Target, acylphosphatase: MAVPSVKDSMVRARIVVRGVVQGVFFRASMREEARRLGLSGWVRNLPDGESVEAVVEGEGEAVERLICWALRGPPAARVKELRVELKPYRGEFRGFEIRY

Starting nanobody: QVQLVESGGGSVQAGGSLRLSCAASGTTDIILAVGWFRQAPGKEREGVAALLSGGGWTYYADSVKGRFTVSLDNAKNTVYLQMNSLKPEDTALYYCAASKTFTIGKLLPDEMDYWGQGTQVTVSA

Here is the predicted structure of the unmutated complex.
Amino acid sequence: MAVPSVKDSMVRARIVVRGVVQGVFFRASMREEARRLGLSGWVRNLPDGESVEAVVEGEGEAVERLICWALRGPPAARVKELRVELKPYRGEFRGFEIRY
Amino acid sequence: QVQLVESGGGSVQAGGSLRLSCAASGTTDIILAVGWFRQAPGKEREGVAALLSGGGWTYYADSVKGRFTVSLDNAKNTVYLQMNSLKPEDTALYYCAASKTFTIGKLLPDEMDYWGQGTQVTVSA
């Protein structure tokens, strides 16, 4: 039978972006983009100095658009790797915030 | 569990075309990525092409770029691999695979959660 696709579902995704992504406004830019797309969740720098981690919930099509945006990031960013993992949707968040 | 069934394999002369299909069924899991791998005799399974299930991004191995196209028909829950300008080197068992995890820019067998049984493609000189 039919397998639900991301674009027809509410989804939760963990996104980890590695590269020159800290100190380049990546988190602030992702918050702006996520809010524009109607997505909720959070984004933070990881302690390794080279990664940003986000947890995002919302419509699957919007989550995919955020993923595609994150491949470039803001102008000063240099993305070397982007890993995405889908998780069960929880409806856990009410906005999109930077965590420290 | 996701069930994946490939079809469309066969024999073709070099320069010819084939279209592979991968029909997905039987799951409550939401799938992030679907892709095609291939394995020639005596070689390791290699990634060929993949897409995010929402259709916003695609991946192709360098060896097939410009010749193969991956696409998704959401209404039929089916992923296609259009293979044009086929070469003898494309001869392999082709597998459909699906995952909830994906690293953009790579197509890694170890990240795949579900596999089809494979469909043979044979390209004669």

The site on the target comprised an N-terminal loop (Met1 to Ser9), a helix face (Glu64 to Leu71) and strand residues Val11 and Lys80 to Leu86. The binder's CDR1 lay against the loop and strand, CDR2 met the loop and helix, and CDR3 paired with the strand through backbone hydrogen bonds. All structures and binding outcomes were computed rather than measured. Numbering is sequential along each chain, not an antibody scheme. Edits always refer to the binder, and the starting nanobody was the first lead.

## Variant 1

With Leu32 to Ile and Gly55 to Ala, predicted binding came out far weaker than for the current lead. Leu32 had packed against target Val84 and Leu86, whereas Ile kept only Val84. Ala55 reached target Cys68, but the pose shifted and binder Leu52, Gly54 and Gly56 all lost their hold on target Glu64, a plausible cause of the drop.

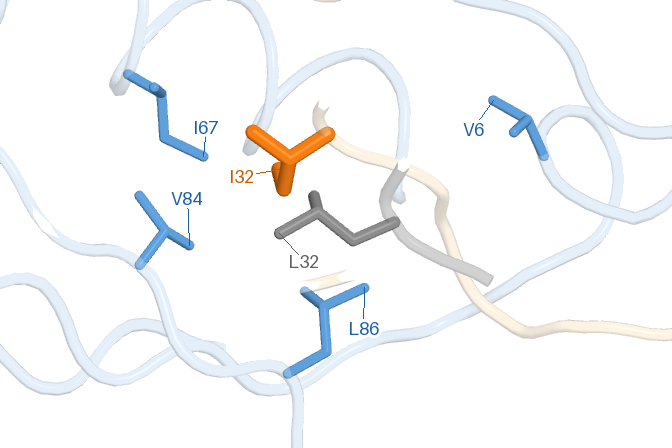
Leu32 to Ile near target Val84 and Leu86, with the old side chain gray, the new one orange and target residues blue. Dashes in these pictures mark polar contacts in a single prediction; the text goes by what most predictions agree on, which may be fewer bonds.

## Variant 2

Binding of the variant with Gly54 to Tyr and Thr103 to Ile was modelled as weaker than the lead's. Tyr54 kept the backbone hydrogen bond to target Glu64 and added packing on Val6, Gly60, Glu61 and Glu64. Ile103 touched target Arg83 as well as Glu81. However, the pose moved and binder Ile30 left target Val6, suggesting that the added bulk displaced existing contacts.

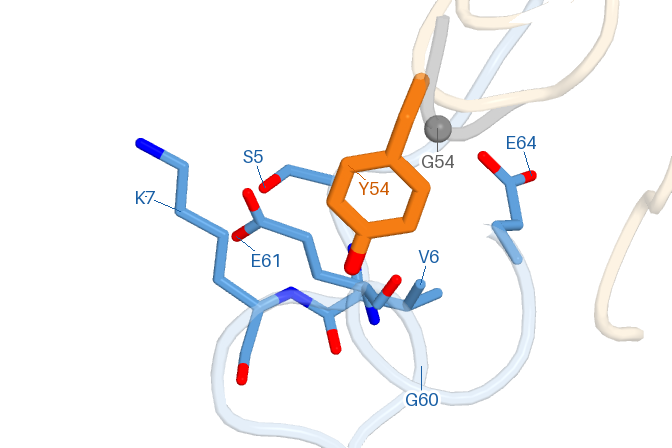
Gly54 to Tyr near target Val6, Gly60, Glu61 and Glu64.

## Variant 3

Our model estimated that Lys100 to Asn with Lys106 to Arg diminished binding. The backbone bond from position 100 to target Leu86 survived, as did the salt bridge from position 106 to target Glu81. Only the packing of binder Thr101 on target Arg83 was lost, so the contacts explained little.

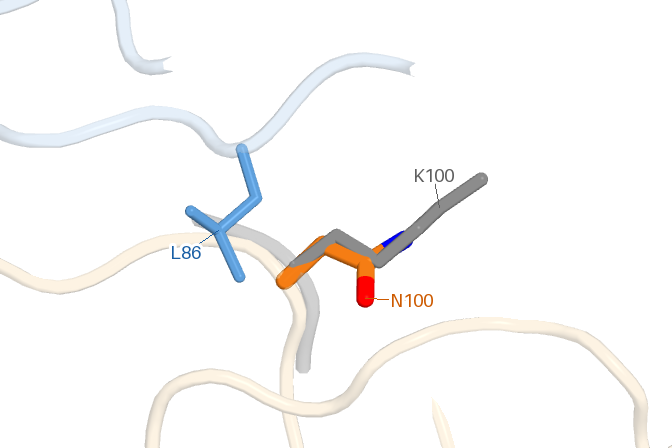
Lys100 to Asn beside target Leu86.

## Variant 4

According to the model, Phe102 to Leu with Pro109 to Ser likely enhanced binding, and both edits were carried forward. Leu102 bonded to target Val84 through the backbone, as Phe had, and neither residue at 109 made steady target contact. The gain had no evident source at the interface.

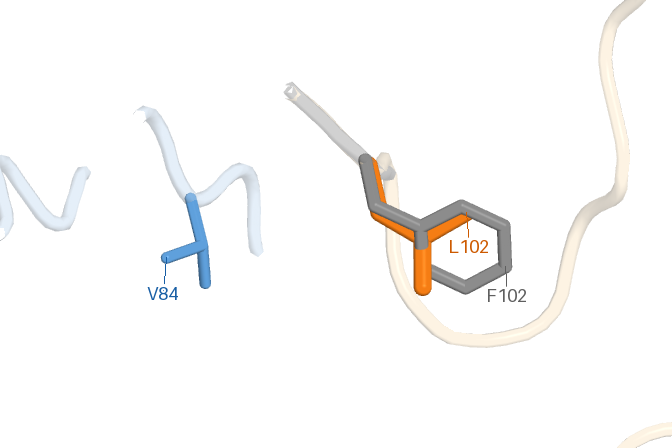
Phe102 to Leu beside target Val84.

## Variant 5

With Ile104 to Val and Leu107 to Val, predicted binding came out stronger, making this the current lead. Val104 retained the backbone bond to target Leu82 but gave up Ile's packing on Ile67, Leu71 and Leu82. Position 107 stayed off the target. Binder Trp57 now packed on target Cys68 and Leu71, perhaps because the shorter Val left room on this hydrophobic patch. Binder Thr103 gained a hydrogen bond to target Arg83, while binder Lys106 lost its salt bridge.

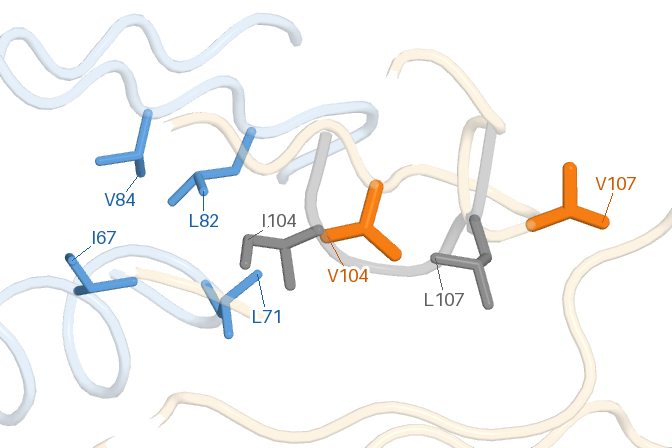
Ile104 to Val and Leu107 to Val, with target Ile67, Leu71, Leu82 and Val84.

## Variant 6

The variant with Ile30 to Asn and Trp57 to Phe was predicted to bind on par with the lead, and was not kept. Ile30 had packed on target Val6, Val11 and Leu86, while polar Asn only grazed Leu86. Phe57 preserved the aromatic contact with target Cys68 and Leu71. New packing of binder Leu52 on target Ile67 and a salt bridge from binder Lys100 to target Glu85 may have compensated.

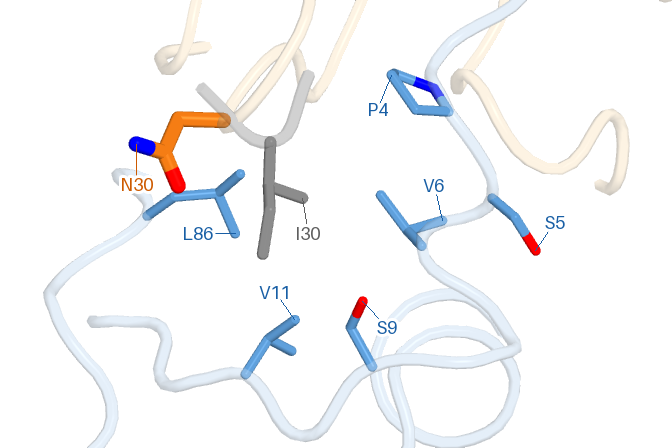
Ile30 to Asn near target Val6, Val11 and Leu86.

## Variant 7

Our model estimated that Leu32 to Val with Gly56 to Arg left binding about unchanged, so the lead stood. Val32 kept both of Leu's hydrophobic partners. Unlike Gly, Arg56 lay along the target helix, forming a salt bridge with Glu61 and a backbone bond to Glu64. It also approached the like charge of target Arg65, which may have offset those gains.

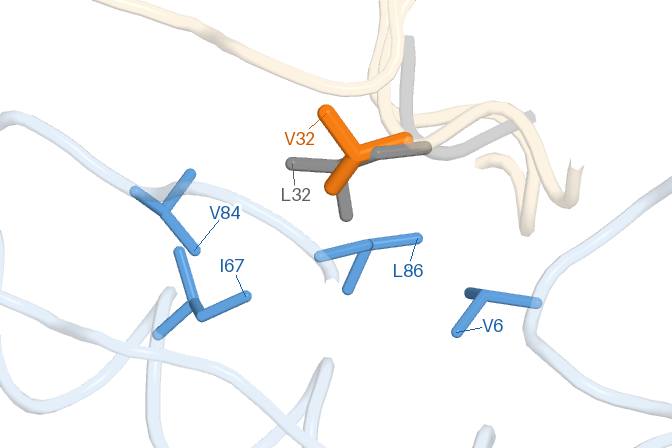
Leu32 to Val near target Val84 and Leu86.

## Variant 8

From the model's estimate, Ala33 to Val with Gly56 to Ser likely enhanced binding, and this variant became the current lead. Gly56 had only skimmed the helix, whereas Ser hydrogen-bonded to target Glu64 through both backbone and side chain. A small hydroxyl suits a carboxylate partner, although Val33, which made no steady target contact, may also have contributed. Elsewhere, binder Thr27 gained packing on target Val3, and binder Ile30 and Ser53 on target Ser5.

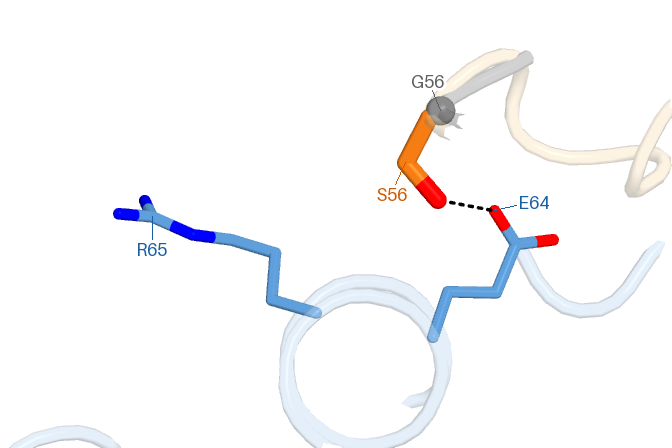
Gly56 to Ser beside target Glu64 and Arg65.

## Variant 9

With Thr27 to Met and Gly55 to Ser, predicted binding came out about equal to the lead's, and neither edit was kept. The longer Met27 extended Thr's packing from target Val3 to Pro4 without evident benefit. Ser55, like Gly, only brushed target Glu64.

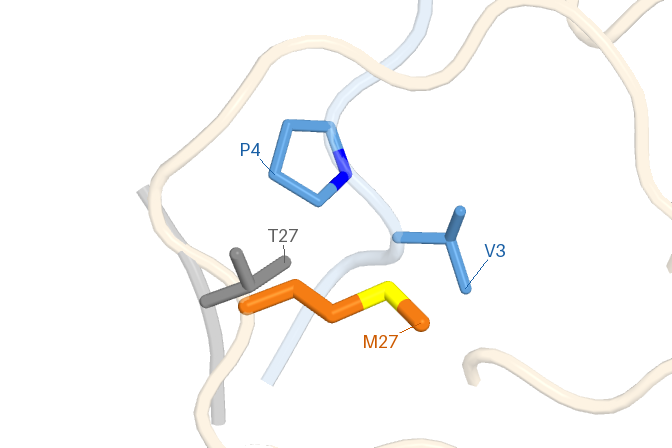
Thr27 to Met beside target Val3 and Pro4.

## Variant 10

Binding of the variant with Thr27 to Phe and Leu32 to Ser was computed to be weaker than the lead's. Phe27 reached target Val3 and Pro4, but binder Ile31 and Asn77 lost their packing on Val3, and binder Ile30 on target Ser5. Small, polar Ser32 kept target Leu86 and lost Val84. Either a disturbed loop or poorer hydrophobic cover could have been responsible.

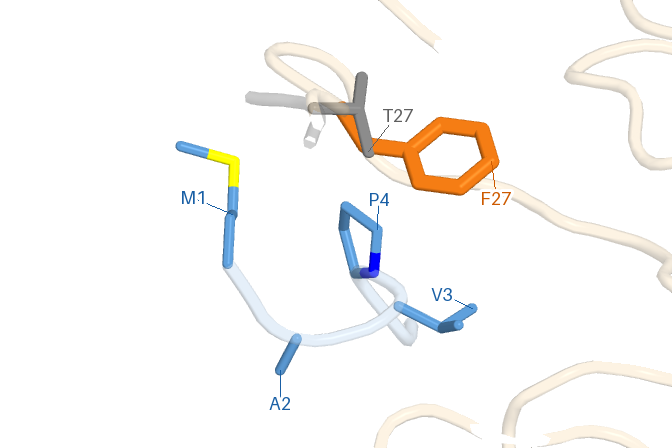
Thr27 to Phe near target Met1 to Pro4.

## Variant 11

Our model estimated that Lys100 to Arg with Thr103 to Tyr made little difference to binding, and the lead was retained. Arg100 kept the charge and the backbone bond to target Leu86. Thr103 had packed on target Glu81 and hydrogen-bonded to Arg83, while Tyr packed on both and bonded to Glu81 instead, apparently an even trade.

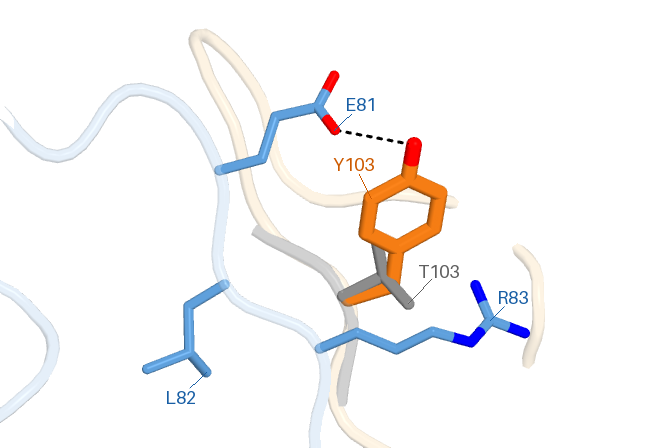
Thr103 to Tyr beside target Glu81 and Arg83.

## Variant 12

By the model's account, Leu32 to Tyr with Glu111 to Asn likely diminished binding greatly. Tyr32 kept target Leu86 but exchanged Val84 for Val6 and Ile67, and several contacts with target Val3 and Ser5 disappeared. Neutral Asn111 lost Glu's salt bridge to target Arg83. Crowding and the missing charge pair were both plausible causes.

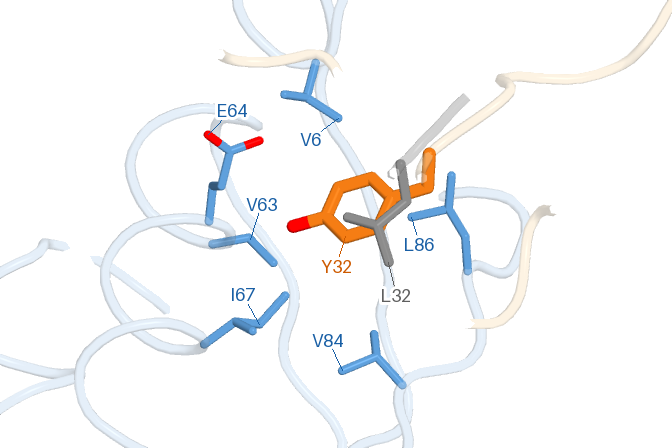
Leu32 to Tyr among target Val6, Ile67, Val84 and Leu86.

## Variant 13

With Ile30 to Leu and Leu102 to Tyr, predicted binding came out far weaker than for the lead. Leu30 retained only target Ser5, losing Ile's contacts with Val6, Val11 and Leu86. Tyr102 kept its backbone bond and added packing on target Leu82 and Val84. Because Asn30 had shed similar contacts without a net penalty in an earlier lead, the loss at position 30 was not a sufficient explanation.

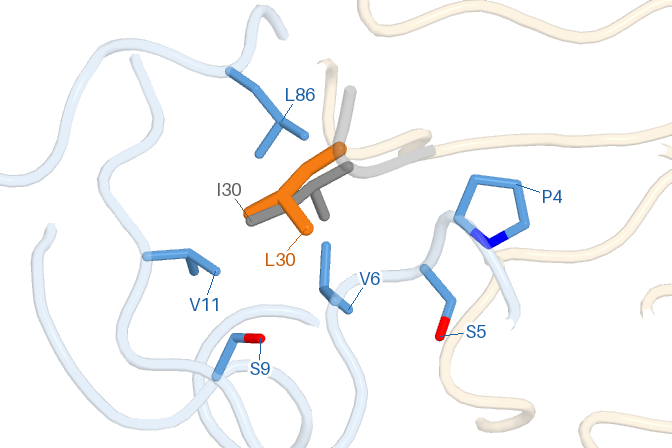
Ile30 to Leu near target Ser5, Val6, Val11 and Leu86.

## Variant 14

The variant with Asp29 to Gln and Ile31 to Val was expected to bind on par with the lead, which stayed in place. Position 29 remained at the fringe of target Pro4. Val31 lost Ile's packing on target Val3 and its backbone bond to Pro4, and neighbouring contacts also loosened. The contacts did not explain why this was tolerated.

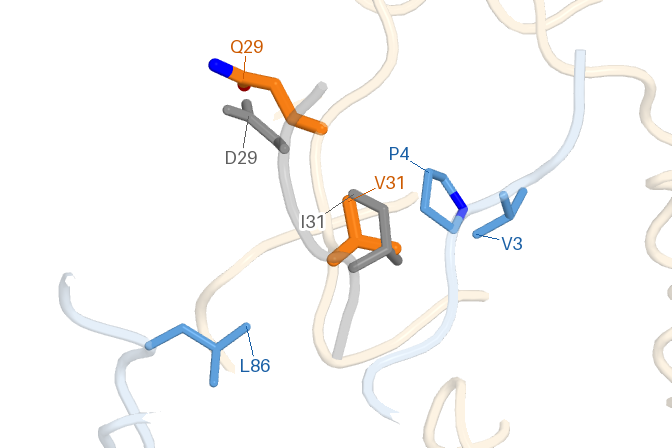
Ile31 to Val and Asp29 to Gln, with target Val3, Pro4 and Leu86.

## Variant 15

Our model estimated that Leu32 to Tyr with Ser53 to Phe sharply diminished binding. No reliable pose emerged, so new contacts could not be assigned. Leu32 had covered target Val84 and Leu86, and Ser53 had bridged loop and helix with hydrogen bonds to target Val6 and Glu64. Two aromatic rings may have overfilled this space.

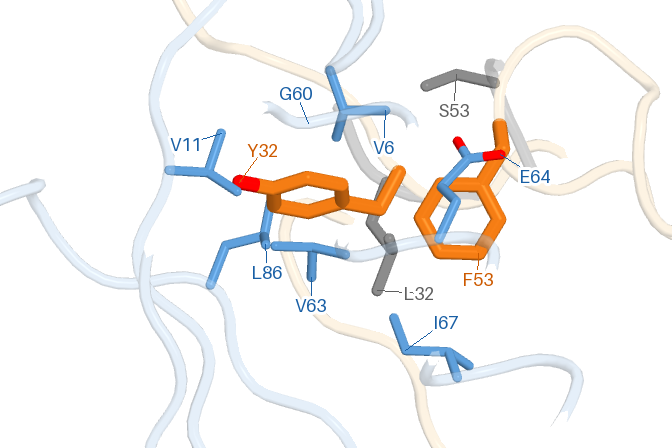
Leu32 to Tyr and Ser53 to Phe, laid onto the earlier design's pose, with target Val6, Glu64, Ile67 and Leu86.

## Variant 16

According to the model, Gly26 to Gln with Gly55 to Arg likely had little effect on binding, and neither was adopted. Gln26 packed on target Met1 and Ala2, where Gly had hardly reached Met1, but a chain end may be too mobile to reward such contact. Arg55 remained marginal to target Glu64 despite its opposite charge.

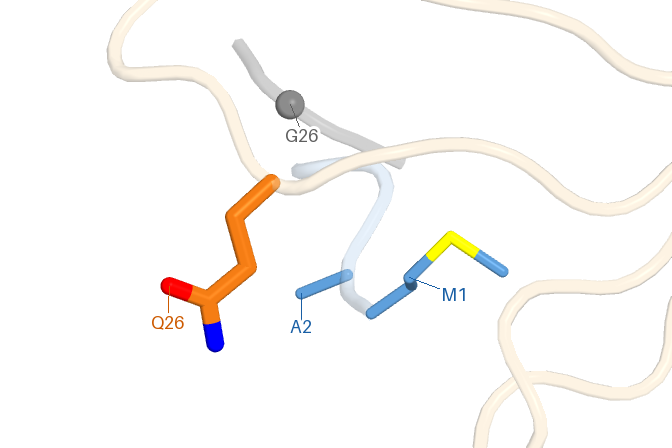
Gly26 to Gln beside target Met1 and Ala2.

## Variant 17

With Ser53 to Thr and Lys106 to Arg, predicted binding came out about equal, leaving the lead unchanged. Thr53, also a small hydroxyl residue, reproduced Ser's packing on target Ser5 and its bonds to Val6 and Glu64. Arg106, like Lys, scarcely reached target Lys80.

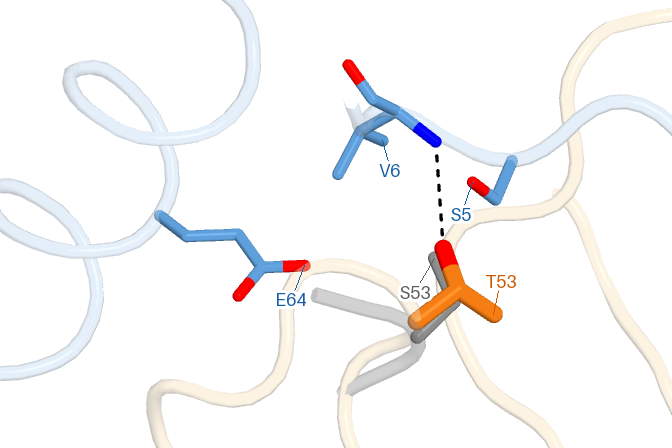
Ser53 to Thr among target Ser5, Val6 and Glu64.

## Final design and site requirements

The best design was variant 8: QVQLVESGGGSVQAGGSLRLSCAASGTTDIILVVGWFRQAPGKEREGVAALLSGGSWTYYADSVKGRFTVSLDNAKNTVYLQMNSLKPEDTALYYCAASKTLTVGKVLSDEMDYWGQGTQVTVSA

It carried Ala33 to Val, Gly56 to Ser, Phe102 to Leu, Ile104 to Val, Leu107 to Val and Pro109 to Ser. Its predicted binding was far stronger than the starting nanobody's, with a confidently modelled interface.

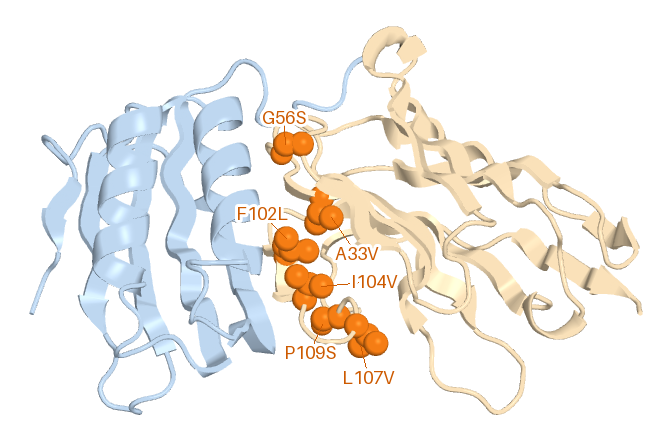
The final complex, with the target pale blue, the binder pale orange and side chains that differ from the start as orange spheres.

Since edits came in pairs, single-residue preferences remained inferences. Along the strand, the predictions favored backbone pairing of binder positions 100, 102 and 104 with target Leu86, Val84 and Leu82, with aliphatic side chains at 102 and 104 and Glu111 opposite target Arg83. At the helix, they favored small residues at binder 53, 54 and 56 hydrogen-bonding to target Glu64, including hydroxyls at 53 and 56, and an aromatic at 57 over target Cys68 and Leu71. In CDR1, they favored Leu or Val at 32 covering target Val84 and Leu86, with Ile30 a suitable, though not essential, partner for the adjacent hydrophobic patch.

The predictions disfavored variants that placed aromatics at binder 32, 53 or 54, shifted the pose away from target Glu64 or removed the salt bridge to target Arg83. Extra contacts at the target's N-terminal tip brought no predicted gain.